Engineer: The target is a DUF6894 domain-containing protein from an unclassified Mesorhizobium.

Target sequence: MPRYFFDFHNDGEESTDDEGSEWESQQDAIDEAVRALVEITRELLPGTQQKELALRVFDDARGPVATATIRFEVTT

Starting nanobody, numbered sequentially along the chain: QVQLVESGGGLVRTGGSLRLSCAASGSILSGNIVKWYRQAPGLQREWIATILAGGLVIYASSVEGRFTGSRENEETVYLYLNNLEPEDTAVYYCEVPIRELGVYYWGQGTQVTVSS

Here is the predicted structure of the unmutated complex.
């Protein structure tokens, strides 16, 4: 199966996925990025007024595939 | 039917180290996010780490630099606890959110006790 890499962005901090994981298709990798991002928000959004989280998806040649992004803010 | 089993807890002195394991009956760890939480007596459950399907780990600030998560294989995930402090005393749980079922699986937990 093809291998994809998921780099994580948290308000300007970057975490690089050096290992990657195998997915049957590009769409499956994108779907995982969305699911993972949603799960991470459970932990990182409560108590914040602004947050930007993203997962950047790359193929095995480090070519960009997609970026899933959540931008969160509380306005009063 | 599907079980998560945490193990590896125990009694250690301040500054000590432990390796916790999260193992599943069935293949629920493969391709799924695994999260680690802990709960001390009388306190609310505290999130400590999330291990993405690709192995990238996101940590709570309270444990960053001291704890390391990793995937061992399709059925086992580890959490390495280093430089333990008495405040780390808790029951540690792993959780796997299963997207197709809309449910979350939890084990019974493994006790970590850090003595001064």
């Amino acid at each position: 199966m093809p291998r994809y890499f998921f780099d994580f962005h948290n308000d300007g901090e970057e975490s690089t996925d050096d290992e990657g994981s195998e997915w049957e298709s590009q769409q499956d990798a994108i779907d995982e990025a969305v699911r993972a991002l949603v799960e991470i928000t459970r932990e990182l959004l409560p108590g914040t007024q602004q947050k930007e989280l993203a997962l950047r998806v790359f193929d095995d040649a480090r070519g960009p595939v997609a970026t899933a992004t959540i931008r969160f803010e509380v306005t009063t | 039917q599907v079980q998560l089993v945490e193990s590896g807890g125990g009694l250690v002195r301040t500054g000590g180290s432990l390796r916790l394991s999260c193992a599943a009956s069935g293949s629920i760890l493969s391709g799924n996010i695994v999260k680690w939480y802990r709960q001390a007596p009388g306190l609310q459950r505290e999130w400590i780490a999330t291990i993405l399907a690709g192995g990238l780990v996101i940590y709570a600030s309270s444990v960053e630099g001291r704890f390391t998560g990793s995937r061992e294989n399709e059925e086992t995930v580890y959490l390495y606890l280093n430089n333990l402090e008495p405040e780390d005393t808790a029951v540690y749980y792993c959780e796997v959110p299963i997207r197709e079922l809309g449910v979350y699986y939890w084990g019974q937990g493994t006790q970590v006790t850090v003595s001064s």

Analyst: All structures and binding outcomes here are computed predictions, not measurements.

Engineer: What does G54N do? The binder's Gly54, in CDR2, only grazes target Asp17, Glu19, Gly20 and Ser21.

Analyst: This variant is predicted to bind far more weakly, so glycine stays. Asparagine cannot be placed reliably, leaving no contacts to explain the result.

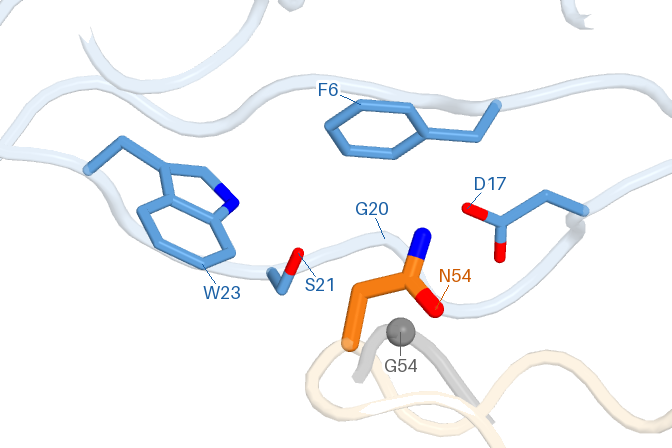
G54N near target Asp17, Gly20 and Ser21, with the old side chain gray, the new one orange and target residues blue. Only one of the repeated predictions is pictured each time, with dashes for its possible hydrogen bonds; the text goes by what most predictions agree on, which may be fewer bonds.

Engineer: And G31F+I58Y? Gly31's backbone hydrogen-bonds to target Arg35, and Ile58 rests against target Phe8.

Analyst: The calculation disfavors the pair. Phe31 merely brushes Arg35, while Tyr58 meets target Phe8 and Ile40. Losing the hydrogen bond and some neighboring hydrophobic contacts may be responsible.

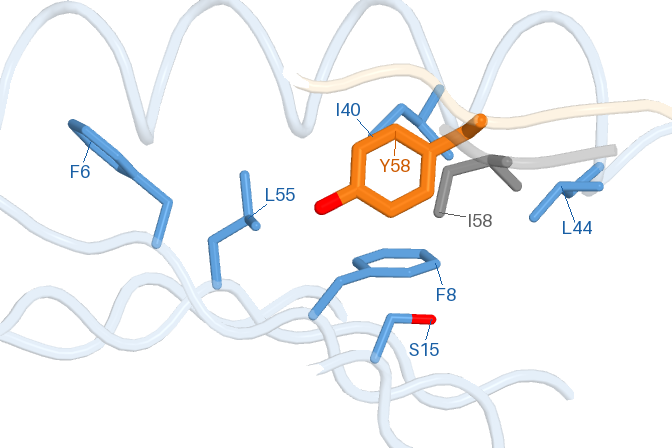
I58Y beside target Phe8, Ile40 and Leu44.

Engineer: What about P97K+R99K in CDR3? Pro97 touches target Glu39 and makes a backbone hydrogen bond to target Arg35, which Arg99 lies against.

Analyst: The pair is predicted to be tolerated, with no clear gain, and is not kept. Lys97 forms a salt bridge with Glu39, perhaps offsetting lost hydrogen bonds to Arg35. Lys99 still puts a positive charge beside that arginine.

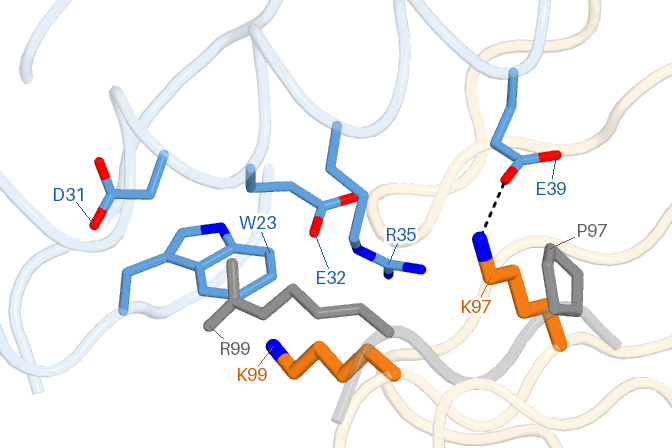
P97K+R99K with target Arg35 and Glu39.

Engineer: How does N32A+L52H fare? Asn32 hydrogen-bonds to target Arg35, and Leu52 contacts target Ile40.

Analyst: It is predicted to impair binding, so the starting design stands. The pose is uncertain, and blaming the removed amide or the more polar histidine would be guesswork.

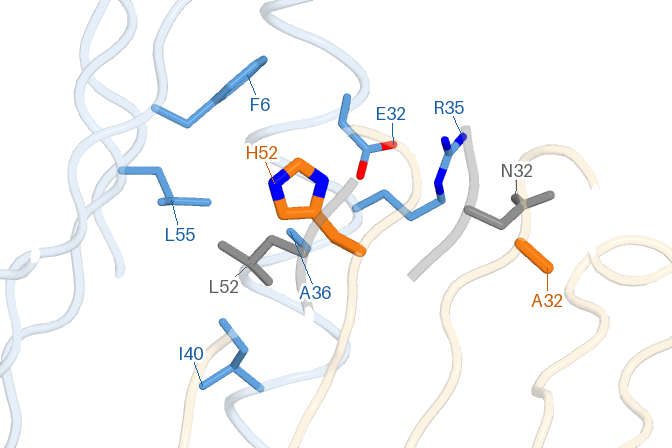
N32A+L52H near target Arg35, Ala36 and Ile40.

Engineer: And P97L+Y104N? Pro97 contacts target Arg35 and Glu39, while Tyr104 lies against target Glu39 and Arg42, hydrogen-bonding to both.

Analyst: This is predicted to bind more tightly and becomes the best design so far. Leu97 rests on Glu39, Asn104 makes no lasting contact, and binder Arg99 reaches target Trp23. The loop may settle differently without proline, but neither replacement can be credited alone.

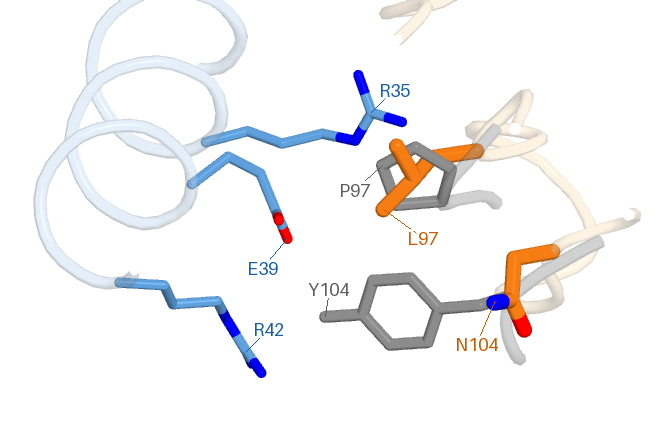
P97L+Y104N facing target Arg35, Glu39 and Arg42.

Engineer: Building on that, what about T50K+G54R? Thr50 grazes target Glu43, and Gly54 skims the target loop around Gly20.

Analyst: It is strongly disfavored by the calculation and is dropped. The binder adopts another pose, with Lys50 touching target Ile40 and pairing with Glu43. Arg54 meets target Trp23 but approaches the positive Arg35, so crowding and repulsion may contribute.

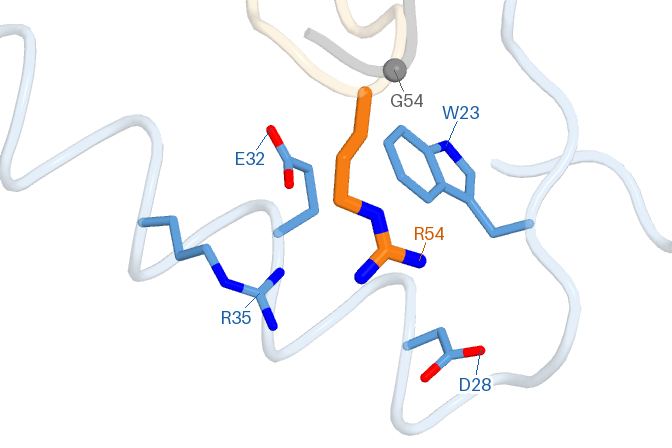
G54R near target Trp23 and Arg35, with the old binder laid onto the new pose.

Engineer: What happens with L56F+R99K? Leu56 touches target Ser15. Arg99 contacts target Trp23 and Arg35 and forms a salt bridge with Glu32.

Analyst: The pair is predicted to improve binding, and both replacements carry forward. Phe56 spreads across target Phe6, Phe8, Ser15, Thr16 and Asp17, while Lys99 retains only Arg35. A broad ring plausibly suits this partly aromatic surface, though this variant does not isolate it.

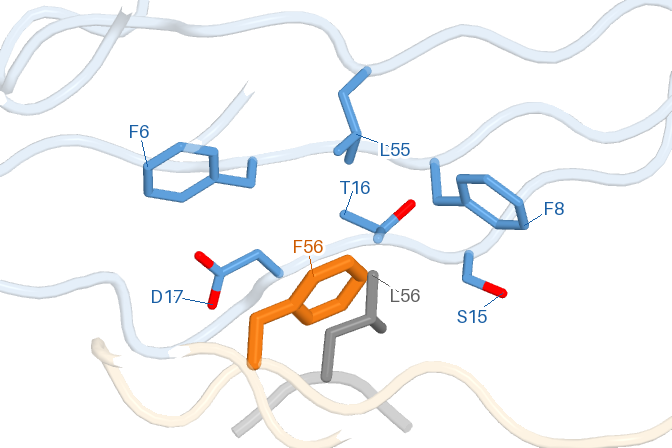
L56F against target Phe6, Phe8, Ser15, Thr16 and Asp17.

Engineer: And L52A? Leu52 now sits on target Ala36.

Analyst: That is inferior by the score, so leucine stays. Ala52 touches target Glu32 instead, and binder Phe56 trades target Phe8 and Ser15 for Ala36 and Leu55. Leucine's bulk may help position its neighbors.

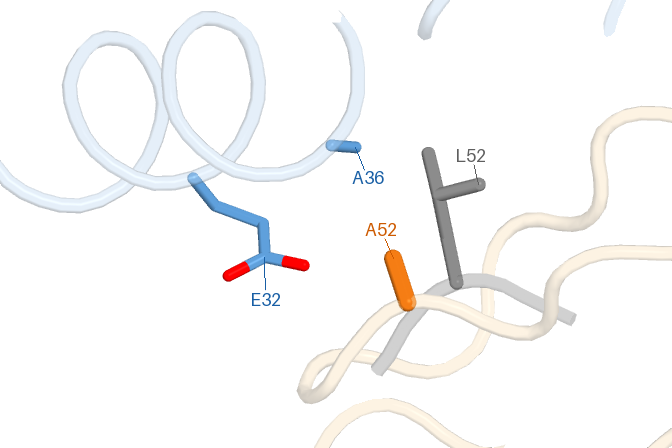
L52A beside target Glu32 and Ala36.

Engineer: What does N104R do, given that Asn104 has no stable partner on the target?

Analyst: It is predicted to be advantageous and joins the best design so far. Arg104 forms a salt bridge with target Glu39 and lies along target Arg42. Those contacts apparently outweigh having two positive charges close together.

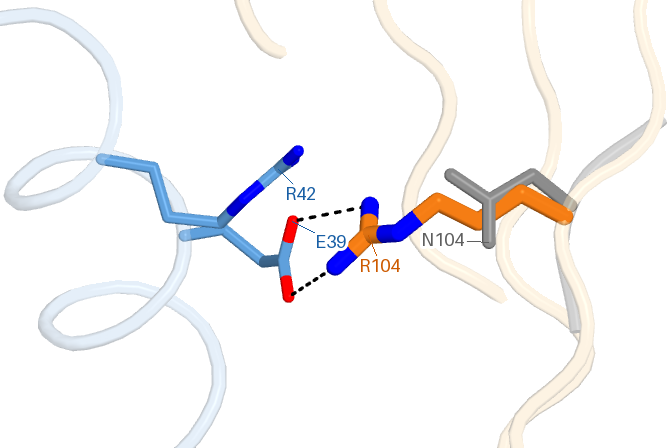
N104R with target Glu39 and Arg42.

Engineer: How about F56L+I58V? Phe56 covers target Phe6, Phe8 and Ser15 through Asp17, and Ile58 touches target Phe8 and Ile40.

Analyst: This variant is predicted to bind much more weakly and is set aside. Val58 keeps both partners, but Leu56 holds only Ser15 and Asp17. Lost aromatic packing is a likely contributor.

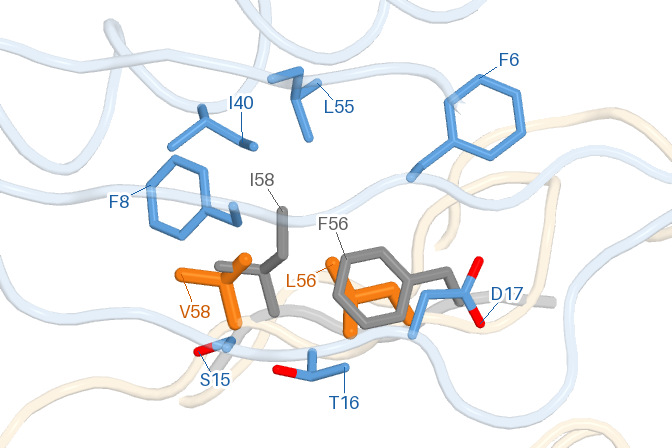
F56L+I58V near target Phe6, Phe8, Ser15 and Ile40.

Engineer: And T50Y+I58M? Thr50 just reaches target Ile40, while Ile58 contacts both that residue and target Phe8.

Analyst: The pair is predicted to be damaging, and neither is kept. Tyr50 meets Ile40 and hydrogen-bonds to the backbone of target Glu39, while Met58 adds target Ala36 and Leu55. However, binder Ile33 and Lys35 lose contacts with Glu39, suggesting that the new interactions displace useful ones.

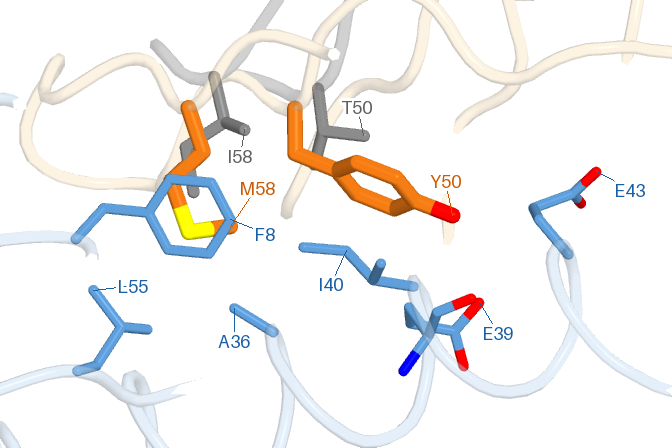
T50Y+I58M among target Phe8, Ala36, Glu39, Ile40 and Leu55.

Engineer: What about G54Y+F56Y? Gly54 lightly touches target Gly20, Ser21 and Trp23, and Phe56 covers the patch around target Phe6 and Phe8.

Analyst: It is far inferior by the score and is discarded. Tyr54 takes up target Phe6 and Leu55, leaving Tyr56 with Phe8 and Ser15. The rings may compete for space, and every variant replacing Gly54 has fared poorly.

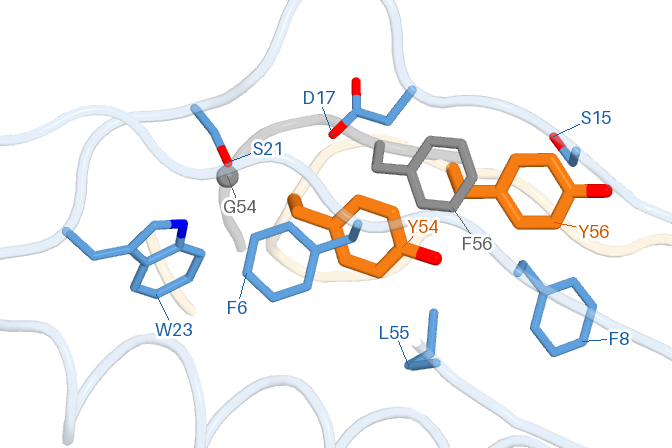
G54Y+F56Y near target Phe6, Phe8, Ser15 and Leu55.

Engineer: And I58V+V103R? Ile58 rests on target Phe8 and Ile40, while Val103 has no consistent target contact.

Analyst: Predicted binding is about unchanged, so the best design so far stands. Val58 keeps the same partners and Arg103 finds none, which probably explains the tolerance.

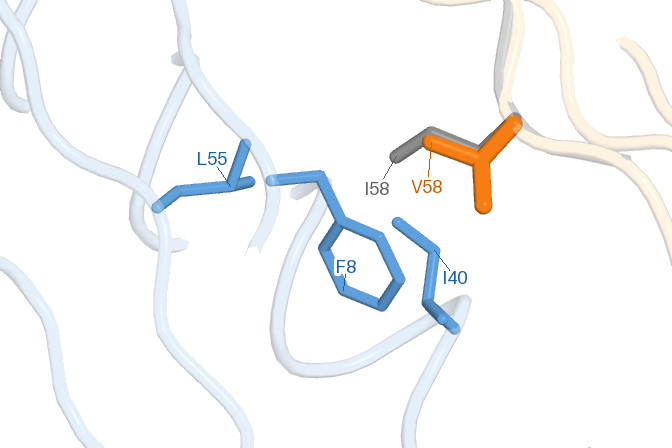
I58V beside target Phe8, Ile40 and Leu55.

Engineer: What does L52T do where leucine meets target Ala36?

Analyst: It is predicted to impair binding, so Leu52 remains. Threonine still touches Ala36, but binder Ile33 loses its own contact there, as it does with L52A. Smaller side chains may support the surrounding packing less well.

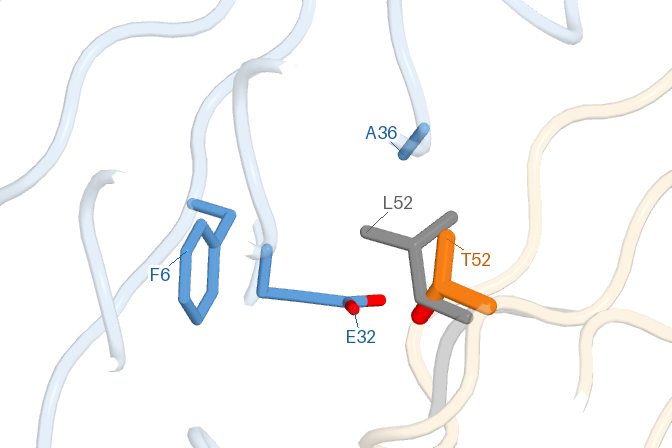
L52T near target Phe6, Glu32 and Ala36.

Engineer: How does I58Y fare alone, at the contact with target Phe8 and Ile40?

Analyst: The calculation strongly disfavors it, and isoleucine stays. Tyr58 keeps those partners and adds target Ser15 and a hydrogen bond to target Asn10. Yet binder Phe56 loses target Phe6 and Phe8, so tyrosine seems to crowd its neighbor off the patch.

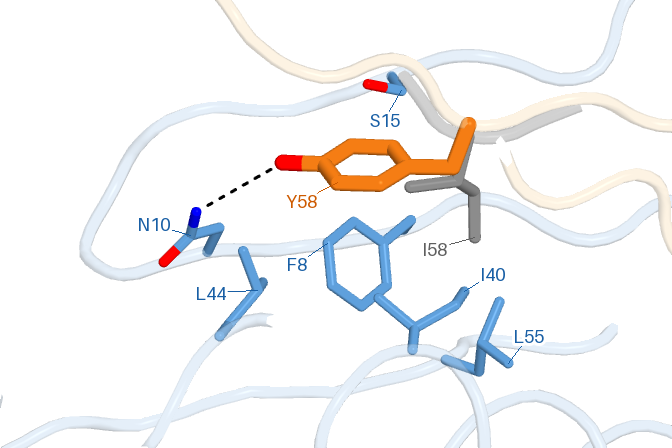
I58Y with target Phe8, Asn10, Ser15 and Ile40.

Engineer: And F56L alone, where the ring spans target Phe6, Phe8 and Ser15 through Asp17?

Analyst: It is predicted to bind more weakly and is not adopted. Leu56 contacts only Asp17. This single replacement supports the inference that the ring's broad packing matters.

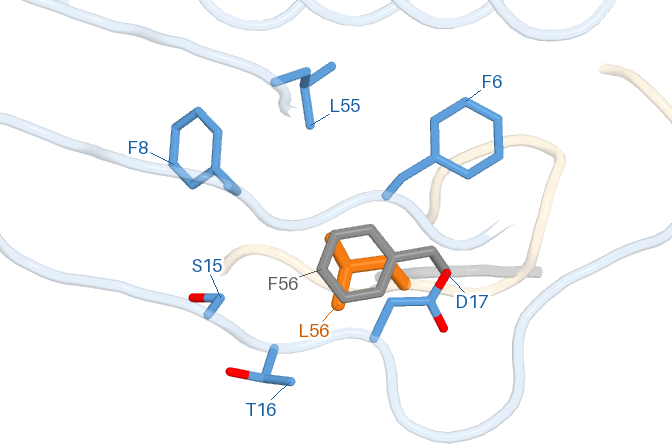
F56L against target Phe6, Phe8, Ser15 and Asp17.

Engineer: Which design is best overall?

Analyst: The one carrying L56F+P97L+R99K+Y104R relative to the start. It is predicted to bind far more tightly than the starting nanobody, with moderate confidence in the modelled interface.

Final sequence: QVQLVESGGGLVRTGGSLRLSCAASGSILSGNIVKWYRQAPGLQREWIATILAGGFVIYASSVEGRFTGSRENEETVYLYLNNLEPEDTAVYYCEVLIKELGVRYWGQGTQVTVSS

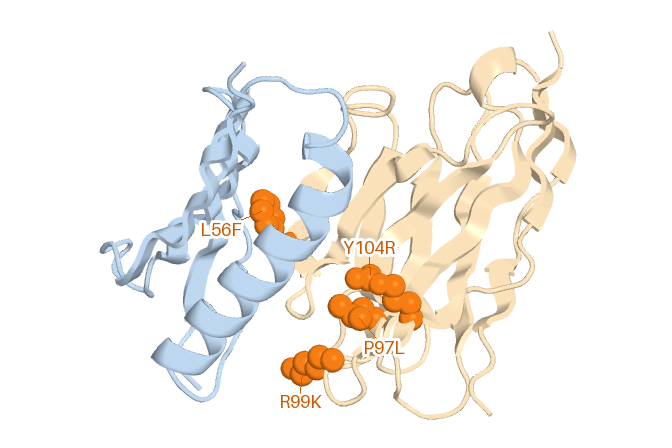
The final complex, with the target pale blue, the binder pale orange and side chains that differ from the start as orange spheres.

Engineer: What does this target want from a binder?

Analyst: The predictions favor hydrophobic packing from CDR2: phenylalanine at 56 over target Phe6 and Phe8, leucine at 52 on target Ala36, and a compact branched residue at 58 against target Phe8 and Ile40. Isoleucine suits 58, and valine appears tolerated while Phe56 is present.

Along the target helix, they favor arginine at 104 to pair with Glu39. Binder Lys35 forms salt bridges with target Glu39 and Glu43, supported by binder Ile33, Tyr37 and Trp47, though none of these four is varied. Leu97 and Lys99 also contact the helix, but each arrives with another replacement, so their individual value is unresolved.

The predictions argue for keeping glycine at 54 and against shrinking Leu52 or putting tyrosine at 58. Large residues at 50 also look unfavorable, although the evidence comes only from paired replacements. Extra contacts seem to help little when they displace the packing of a neighbor.